# Antibody substitutions at the surface of a Bacteroides cupin

The binder covers a patch of strands and loops on a Bacteroides cupin, where acidic and basic side chains mingle with exposed leucines and a tyrosine. It is an antibody Fv, and the cupin sequence may be one domain of a larger protein.

Target: MTQKVEFFKELIYNDQHVAVKVMMETQCSKEIRILFKEGQSMREHQTDFPITVQILKGSIEFGVGAAKHLLNEGDMIALDPKTPHDLLALTQSIVRLSLSKEDSVGRVLKVIE

Starting design: VH: QVQLVQSGAEVKKPGASVKVSCKASGYIFDEGWYHWVRQAPGQGLEWIGKIYPGWDLTHFNQKFEDRATLTVDRSTSTVYMELSSLRSEDTAVYYCAKGKGENIAYWGQGTTVTVSS VL: DIQMTQSPSSLSASVGDRVTITCRTSGNIDSSLAWYQQKPGKAPKLLIYNADKLEDAVPSRFSGSGSGTDYTLTISSLQPEDFATYYCQHSNYTTRTFGGGTKVEIK

The predicted pose of the binder on its target:
């Protein structure tokens, strides 16, 4: 079955925390949109599964342990399982998070609590 | 206390360049955005651009992209704005300011730049 | 490219009056809007952020409201120190845009 979603539609940011929405679930992955107001962050966390993060709009300071990476519009980072990471929005940002099929959306929601 | 202290007034001729300094204190210099905003006599506020010192990352109002340069000296916690090819309509007070989230919360005292023949 | 239309450009009011200033945008800005006060010869001062959040140490007679494309700054009871020019400012992803300003003058 063919699925289409529009990542740039219905952009509803949250003042208290990043706004997380499941955009698509396929046989291969779970595709999540994360909306950051400038200065919002996601605290350090990890998963047992590999993930890919892509910056669709804006700029993110992406932490992997002690290392910091500047990710601008279009940039992508892939993490092996059990890699601690955090995110800070240097600008208002739209981020795509791609989870493996076995990973849990619930764990992502707990990070923003 | 965030404090921003700007360099003194400048008088320039058309075609010249001006470089205004903004020394920051009272917080970590590498964290956050520094903005430049100008105001011509009797006119409103006009955003020029911003720089994030920790990454040397800049963004500009398209109007100024070809003439404005933002730089930092991290050893002195100083931000610089240079505007080239000056015209009389560039006569204005130039403010540096420190961001707080997406907002512009801490302002310098302003630097008057006068461009005249 | 979001355009900002601030109205009125000036108004006259008396101490104690309720004053309302409007900022309209050419597209939905999702409350990414701030209000600033500027007195002659001084740098601007942030009053309201995120459309309706009051900045620290700003008197509670100032309030912001609105959503989408229409935003309002209200001064519930004008004080002598409130005679100033007020600016709205939109924060785009990488840029900032100021409205044209509203000068509030003593009647």
């Amino acid at each position: 079955m063919t699925q289409k979603v529009e990542f740039f539609k219905e952009l509803i940011y949250n003042d208290q925390h990043v706004a997380v929405k499941v955009m698509m679930e396929t046989q291969c992955s779970k595709e999540i949109r994360i909306l950051f107001k400038e200065g919002q962050s996601m605290r350090e966390h990890q998963t047992d599964f590999p993930i890919t993060v892509q910056i669709l709009k804006g700029s993110i300071e992406f932490g992997v342990g002690a290392a910091k990476h500047l990710l601008n519009e279009g940039d992508m980072i892939a993490l092996d399982p059990k890699t601690p990471h955090d995110l800070l929005a240097l600008t208002q940002s739209i981020v795509r998070l791609s989870l493996s099929k076995e990973d849990s959306v619930g764990r992502v929601l707990k990070v923003i609590e | 206390q965030v404090q921003l202290v700007q360099s003194g007034a400048e008088v320039k001729k058309p075609g010249a360049s001006v470089k205004v300094s903004c020394k920051a204190s009272g917080y970590i210099f590498d964290e956050g955005w520094y903005h430049w905003v100008r105001q011509a006599p009797g006119q409103g506020l006009e955003w020029i651009g911003k720089i994030y010192p920790g990454w040397d990352l800049t963004h500009f109002n398209q109007k100024f992209e070809d003439r404005a340069t933002l730089t930092v000296d991290r050893s002195t916690s100083t931000v610089y704005m240079e505007l080239s090819s000056l015209r009389s309509e560039d006569t204005a007070v130039y403010y540096c300011a420190k961001g707080k989230g997406e907002n512009i919360a801490y302002w310098g005292q302003g630097t008057t730049v006068t461009v005249s023949s | 490219d979001i355009q900002m239309t601030q109205s009125p450009s000036s108004l006259s009011a008396s101490v104690g009056d309720r004053v309302t200033i409007t900022c309209r945008t050419s597209g939905n800005i999702d409350s990414s809007l701030a209000w600033y006060q500027q007195k002659p010869g001084k740098a601007p001062k942030l009053l309201i952020y995120n459309a309706d959040k009051l900045e620290d140490a700003v008197p509670s007679r100032f309030s912001g409201s609105g959503s989408g494309t229409d935003y309002t700054l209200t001064i519930s009871s004008l004080q002598p120190e409130d005679f100033a020019t007020y600016y709205c400012q939109h924060s785009n992803y990488t840029t900032r845009t100021f409205g044209g300003g509203t000068k509030v003058e003593i009647k």

Nothing here is tested in the laboratory: the structures and all effects on binding come from a model. Antibody residues carry the prefix H: (heavy) or L: (light) and are numbered sequentially along each chain; unprefixed residues belong to the target. Each variant is compared with the current lead, initially the starting design.

## H:W55→G

Problem: In CDR-H2, H:W55 hydrogen-bonds to E61 and lies against E61, K68, H69 and L70. What happens when H:W55→G removes its side chain?

Solution: The variant is predicted to bind far worse, and the lead stands. The model cannot place it reliably. Glycine probably costs both the hydrogen bond and a broad packing surface.

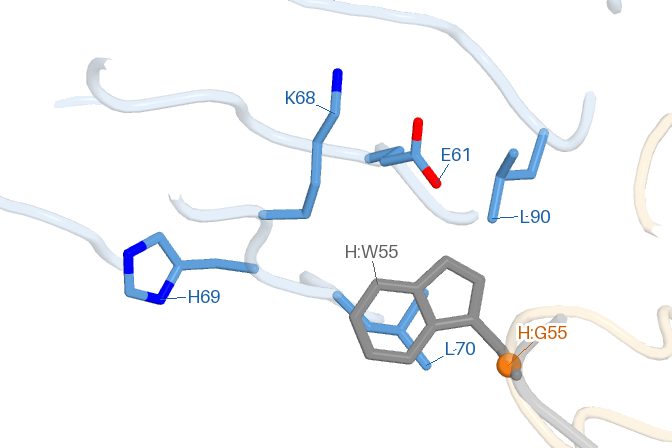
H:W55→G laid onto the lead's pose near E61, K68, H69 and L70, with the old side chain gray, the new one orange and target residues blue. Only one of the repeated predictions is pictured each time, with dashes for its possible hydrogen bonds; the text counts only contacts that most of the models share.

## H:W55→Y

Problem: H:W55→Y puts a smaller aromatic ring where tryptophan meets E61 and the K68–L70 stretch. How does it compare?

Solution: Predicted binding is about the same, so tryptophan stays. Tyrosine also hydrogen-bonds to E61 and rests against E61 and L70, trading K68 and H69 for L90. A ring bearing a hydrogen-bond donor seems to cover the essentials in this design.

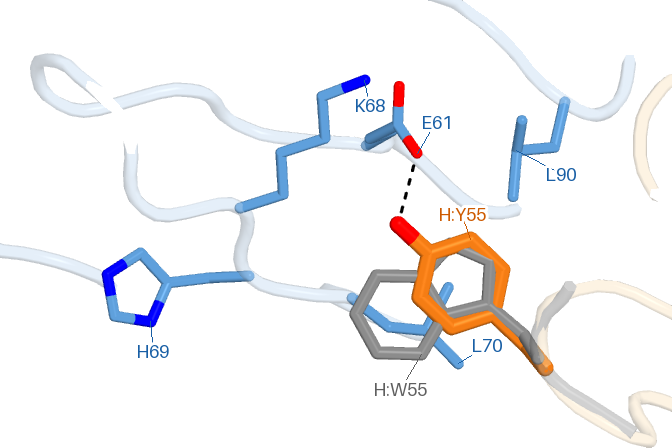
H:W55→Y with E61, K68, H69, L70 and L90.

## L:Y93→R

Problem: L:Y93, in CDR-L3, hydrogen-bonds to Y13 and nestles against K57, Q92 and I94. What does the long, cationic side chain of L:Y93→R do here?

Solution: By the model, this variant is much less likely to bind, and it is set aside. No dependable pose emerges. Arginine may fit the ring's space poorly, and its charge could be unwelcome near K57.

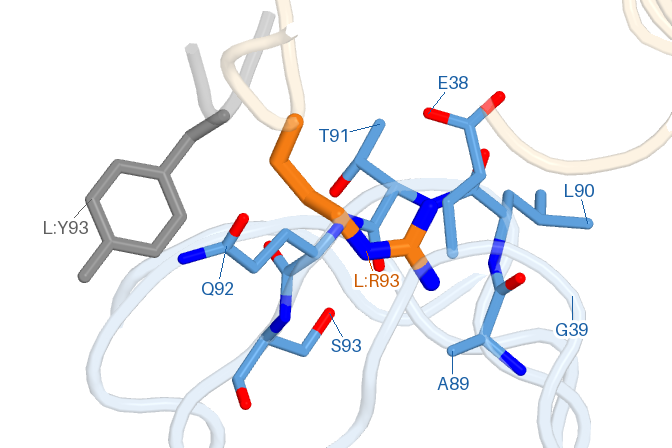
L:Y93→R laid onto the lead's pose near E38, L90, T91 and Q92.

## L:Y93→N

Problem: L:Y93→N offers a neutral amide in place of the ring that touches Y13, K57, Q92 and I94. What follows?

Solution: The substitution is predicted to diminish binding sharply, leaving the lead unchanged and the variant's position uncertain. Asparagine can form hydrogen bonds but probably lacks tyrosine's reach and flat face.

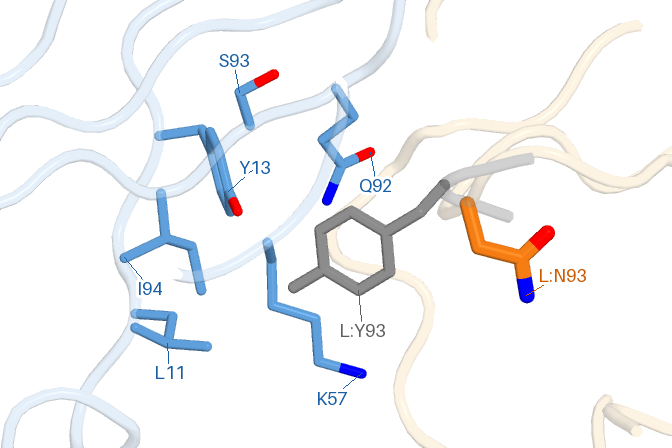
L:Y93→N laid onto the lead's pose near Y13, K57, Q92 and I94.

## L:Y93→S

Problem: Tyrosine hydrogen-bonds to Y13, and L:Y93→S retains a hydroxyl on a much shorter side chain. How does it fare?

Solution: Far worse binding is predicted, with no trustworthy arrangement of the complex, so tyrosine remains. Serine's hydroxyl likely falls short of Y13, and little is left to cover I94.

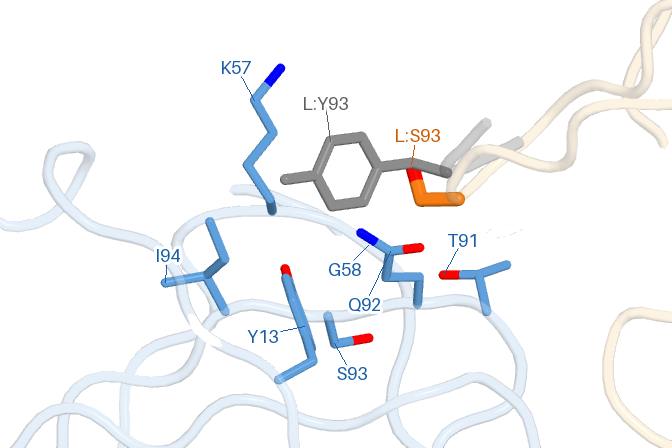
L:Y93→S laid onto the lead's pose near Y13, K57, Q92 and I94.

## H:H59→N

Problem: H:H59, in CDR-H2, only grazes T91. What is the effect of the smaller polar residue in H:H59→N?

Solution: The model predicts essentially unchanged binding, and the lead stays. Asparagine grazes T91 too, while H:L57 settles against L90. Such a marginal position may ask little of its side chain.

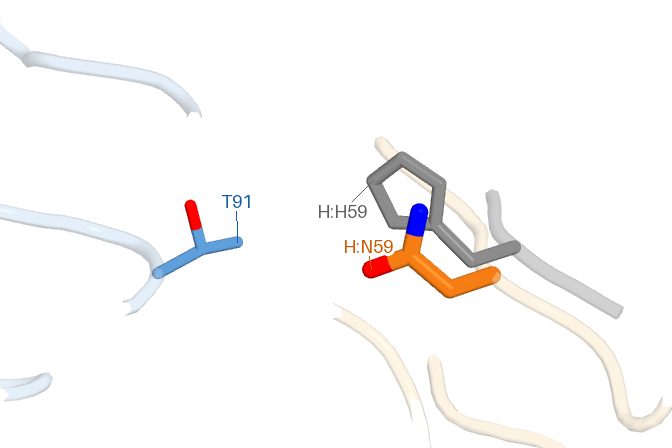
H:H59→N beside T91.

## H:L57→Y

Problem: H:L57, also in CDR-H2, brushes S59, L70, N72 and L90. What does the larger ring of H:L57→Y bring?

Solution: This variant is predicted to bind much worse and is dropped. Its placement is unreliable, so the cause is uncertain. Leucine's light contacts may border a space too tight for a rigid ring.

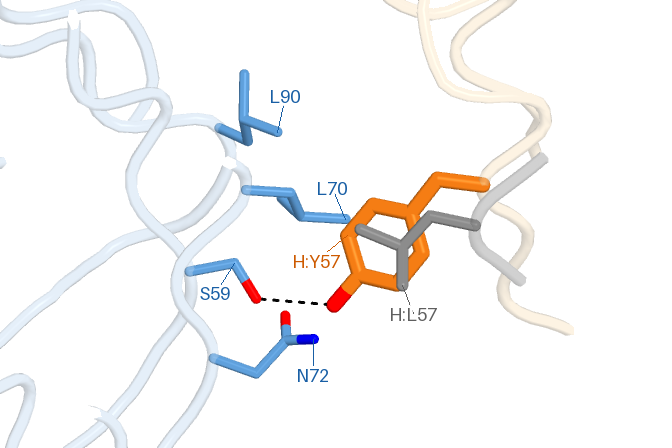
H:L57→Y among S59, L70, N72 and L90.

## H:E102→I

Problem: In CDR-H3, H:E102 lies against another acid, E38. How does H:E102→I, which removes the binder's charge there, affect binding?

Solution: Predicted binding holds about level, and glutamate is kept. Isoleucine rests against E38 as well. Pairing like charges can be costly, but this contact appears insensitive to charge.

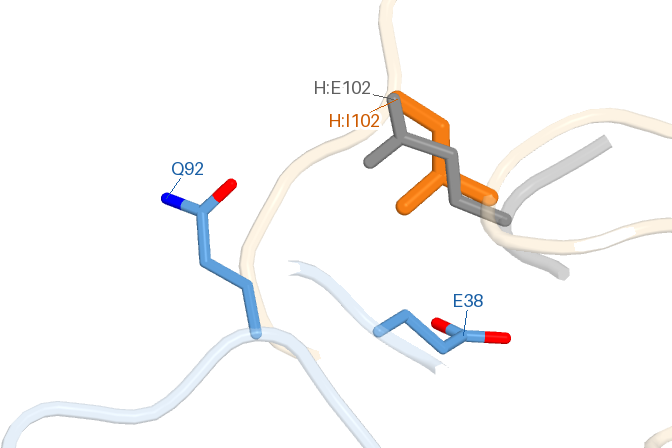
H:E102→I with E38 and Q92.

## L:Y93→T

Problem: L:Y93→T supplies a hydroxyl and a methyl group where tyrosine meets Y13, K57, Q92 and I94. What results?

Solution: The variant is far less likely to bind, by the model, which finds no convincing pose; the lead stands. Together with arginine, asparagine and serine, threonine suggests that polarity cannot replace tyrosine's size and shape.

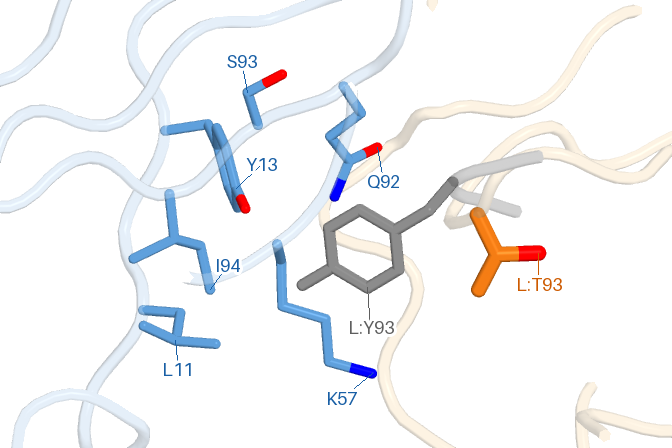
L:Y93→T laid onto the lead's pose near Y13, K57, Q92 and I94.

## L:S91→Y

Problem: L:S91, in CDR-L3, makes only slight contact with Q92. What happens when L:S91→Y adds an aromatic ring?

Solution: A steep loss of binding is predicted, so serine stays. With no reliable pose, contacts cannot explain it. The ring might crowd neighbouring antibody residues and distort the loop carrying L:Y93.

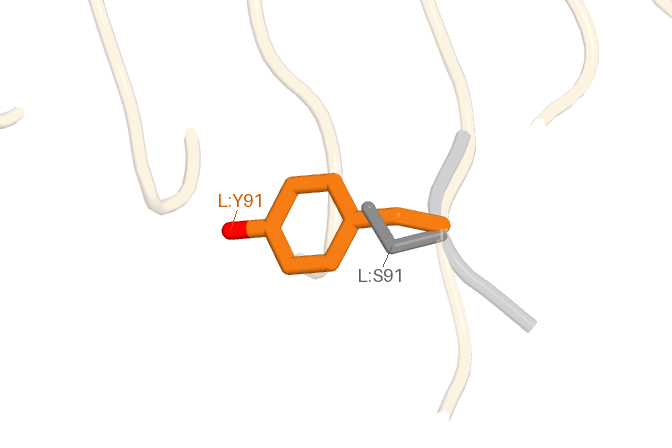
L:S91→Y laid onto the lead's pose, with no target residue close enough to be drawn.

## H:W55→A

Problem: H:W55→A leaves a methyl group where tryptophan meets E61, K68, H69 and L70. How does that play out?

Solution: Alanine is predicted to bind far worse and is not retained. The complex is again poorly defined. Alanine is less flexible than glycine yet shares its outcome, pointing to the missing ring and hydrogen bond as the likely cause.

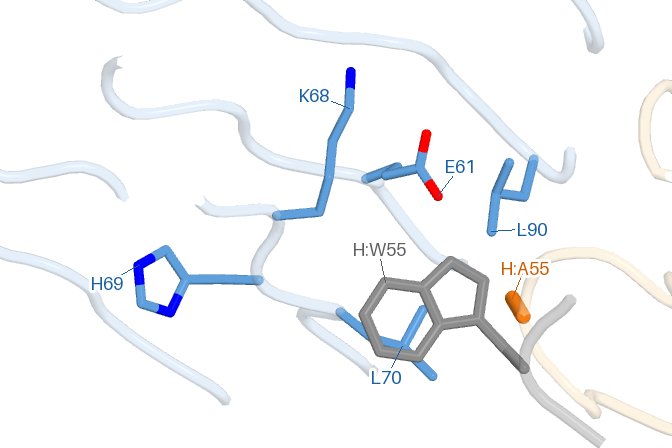
H:W55→A with E61, K68, H69, L70 and L90.

## H:K50→H

Problem: H:K50, in CDR-H2, forms a salt bridge with E38. What does the shorter, usually neutral side chain of H:K50→H do?

Solution: The substitution is predicted to boost binding, and this variant becomes the current lead. Histidine makes no persistent target contact, but H:L57 now packs against L70. The contacts explain the gain only partly. Perhaps lysine is costly to shield from water, and dispensable because L:R96 also pairs with E38.

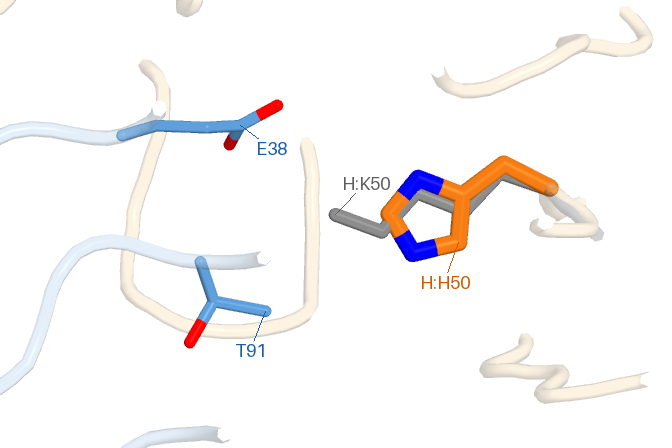
H:K50→H near E38 and T91.

## H:G101→K

Problem: H:G101, in CDR-H3, skims E38. How does the current lead respond to the positive side chain of H:G101→K?

Solution: The variant is predicted to bind better and takes over as lead, carrying H:H50 with it. Lysine touches E38 and G39 only lightly, with no salt bridge. General attraction to E38 or a less flexible loop could help, but the contacts do not settle it.

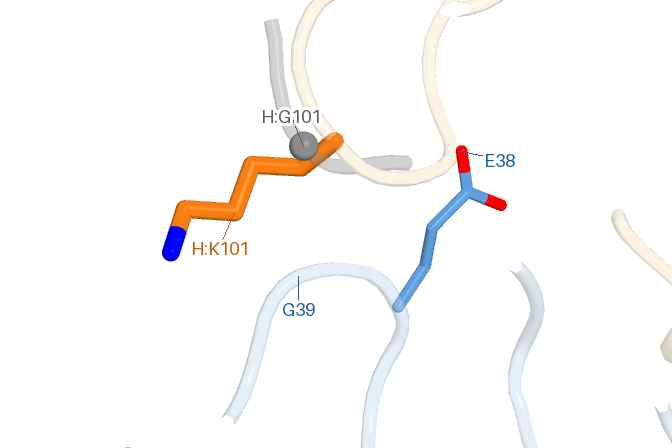
H:G101→K with E38 and G39.

## H:G54→R

Problem: H:G54, in CDR-H2, has no lasting contact with the target. What comes of giving it a long, basic side chain through H:G54→R?

Solution: The model expects much the same binding, so glycine stays. Arginine does form a salt bridge with E61. Its benefit may be cancelled by the cost of immobilizing the side chain and displacing water.

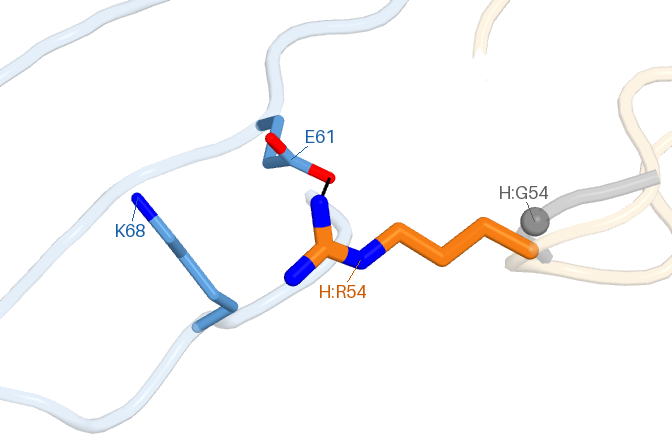
H:G54→R with E61 and K68.

## H:W55→Y with H:H50 and H:K101 present

Problem: In the current lead, H:W55 still hydrogen-bonds to E61 and covers E61, K68, H69 and L70. How does H:W55→Y fare in this setting?

Solution: This time tyrosine is predicted to bind worse, and tryptophan is kept. As before, tyrosine holds the E61 hydrogen bond and touches L70 and L90 while losing K68 and H69. The contacts therefore do not explain the different outcome; tryptophan's broader coverage may count for more in this background.

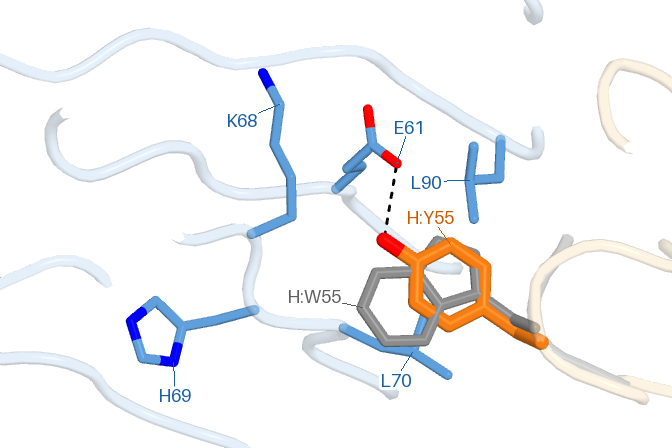
H:W55→Y with E61, K68, H69, L70 and L90.

## L:D30→S

Problem: L:D30, in CDR-L1, hydrogen-bonds to the Y13 backbone in the starting design but only brushes L11 and Y13 in the current lead. What does L:D30→S change?

Solution: Binding is predicted to stay much as it is, and aspartate remains. Serine sits against Y13, suggesting that this spot does not depend on a negative charge.

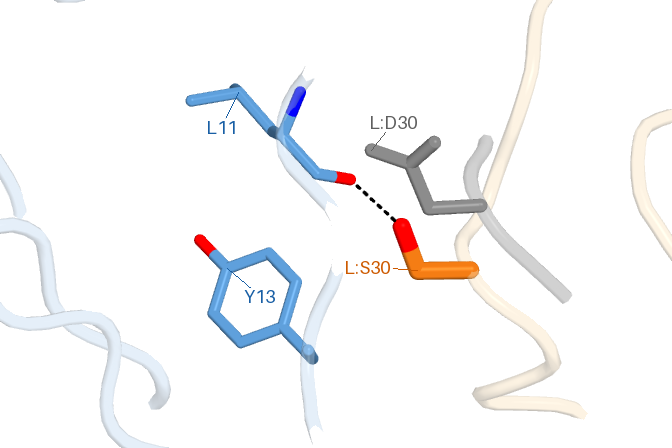
L:D30→S with L11 and Y13.

## H:E102→S

Problem: H:E102 still rests against E38, now with H:K101 next door. What is the effect of the small, neutral side chain in H:E102→S?

Solution: The variant is about as likely to bind, by the model, and the lead is unchanged. Serine keeps the E38 contact. With acidic, hydrophobic and small polar residues all accepted, this position seems permissive.

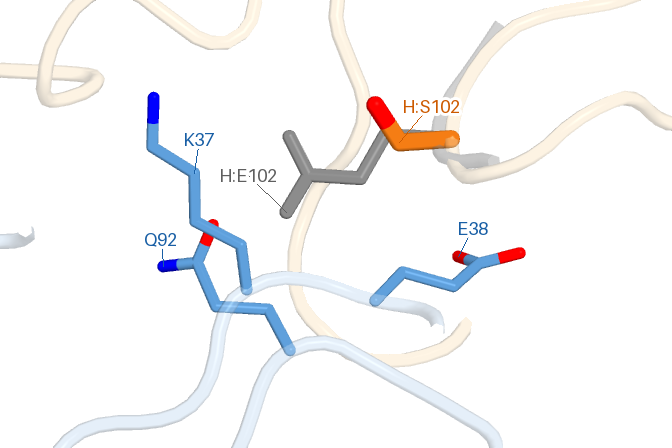
H:E102→S with K37, E38 and Q92.

## The resulting design

The best design overall carries H:K50→H and H:G101→K. It is predicted to bind far better than the starting design, though the model is only moderately confident in its interface.

Final design: VH: QVQLVQSGAEVKKPGASVKVSCKASGYIFDEGWYHWVRQAPGQGLEWIGHIYPGWDLTHFNQKFEDRATLTVDRSTSTVYMELSSLRSEDTAVYYCAKGKKENIAYWGQGTTVTVSS VL: DIQMTQSPSSLSASVGDRVTITCRTSGNIDSSLAWYQQKPGKAPKLLIYNADKLEDAVPSRFSGSGSGTDYTLTISSLQPEDFATYYCQHSNYTTRTFGGGTKVEIK

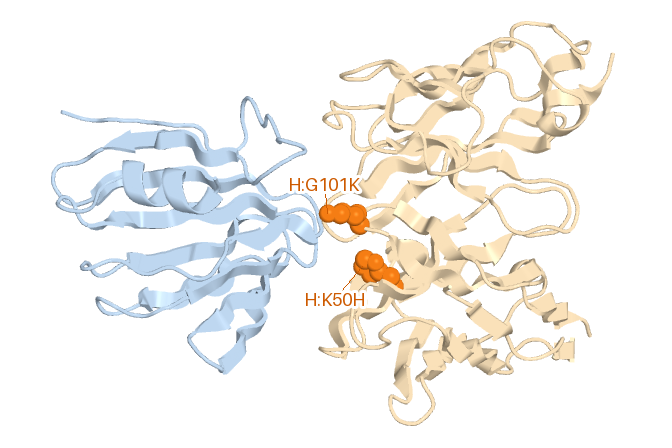
The final complex, with the target pale blue, the binder pale orange and side chains that differ from the start as orange spheres.

## What this target wants from a binder

The predictions favor two aromatic anchors. Position H:55 needs a large ring that donates a hydrogen bond to E61 and covers L70, preferably tryptophan. Position L:93 needs tyrosine's reach to Y13 and its packing against K57, Q92 and I94, though no other aromatic is tried there.

Around them, H:W33 and H:Y52 cover L90, and H:L57 meets L70. H:W33 hydrogen-bonds to E38 and the L90 backbone, L:S32 hydrogen-bonds to Q92, and salt bridges join L:R96 to E38 and L:K53 to D15. Of these, only H:L57 is varied, so the others' importance is inferred from the modelled structure.

Near E38, the model prefers histidine at H:50 and lysine at H:101, while H:54, H:59, H:102 and L:30 tolerate the substitutions tried. The predictions argue against small residues at either anchor, arginine at L:93, and tyrosine at H:57 or L:91. They also caution against judging a design by its salt bridges: here, losing one accompanies better predicted binding, while adding another makes little difference.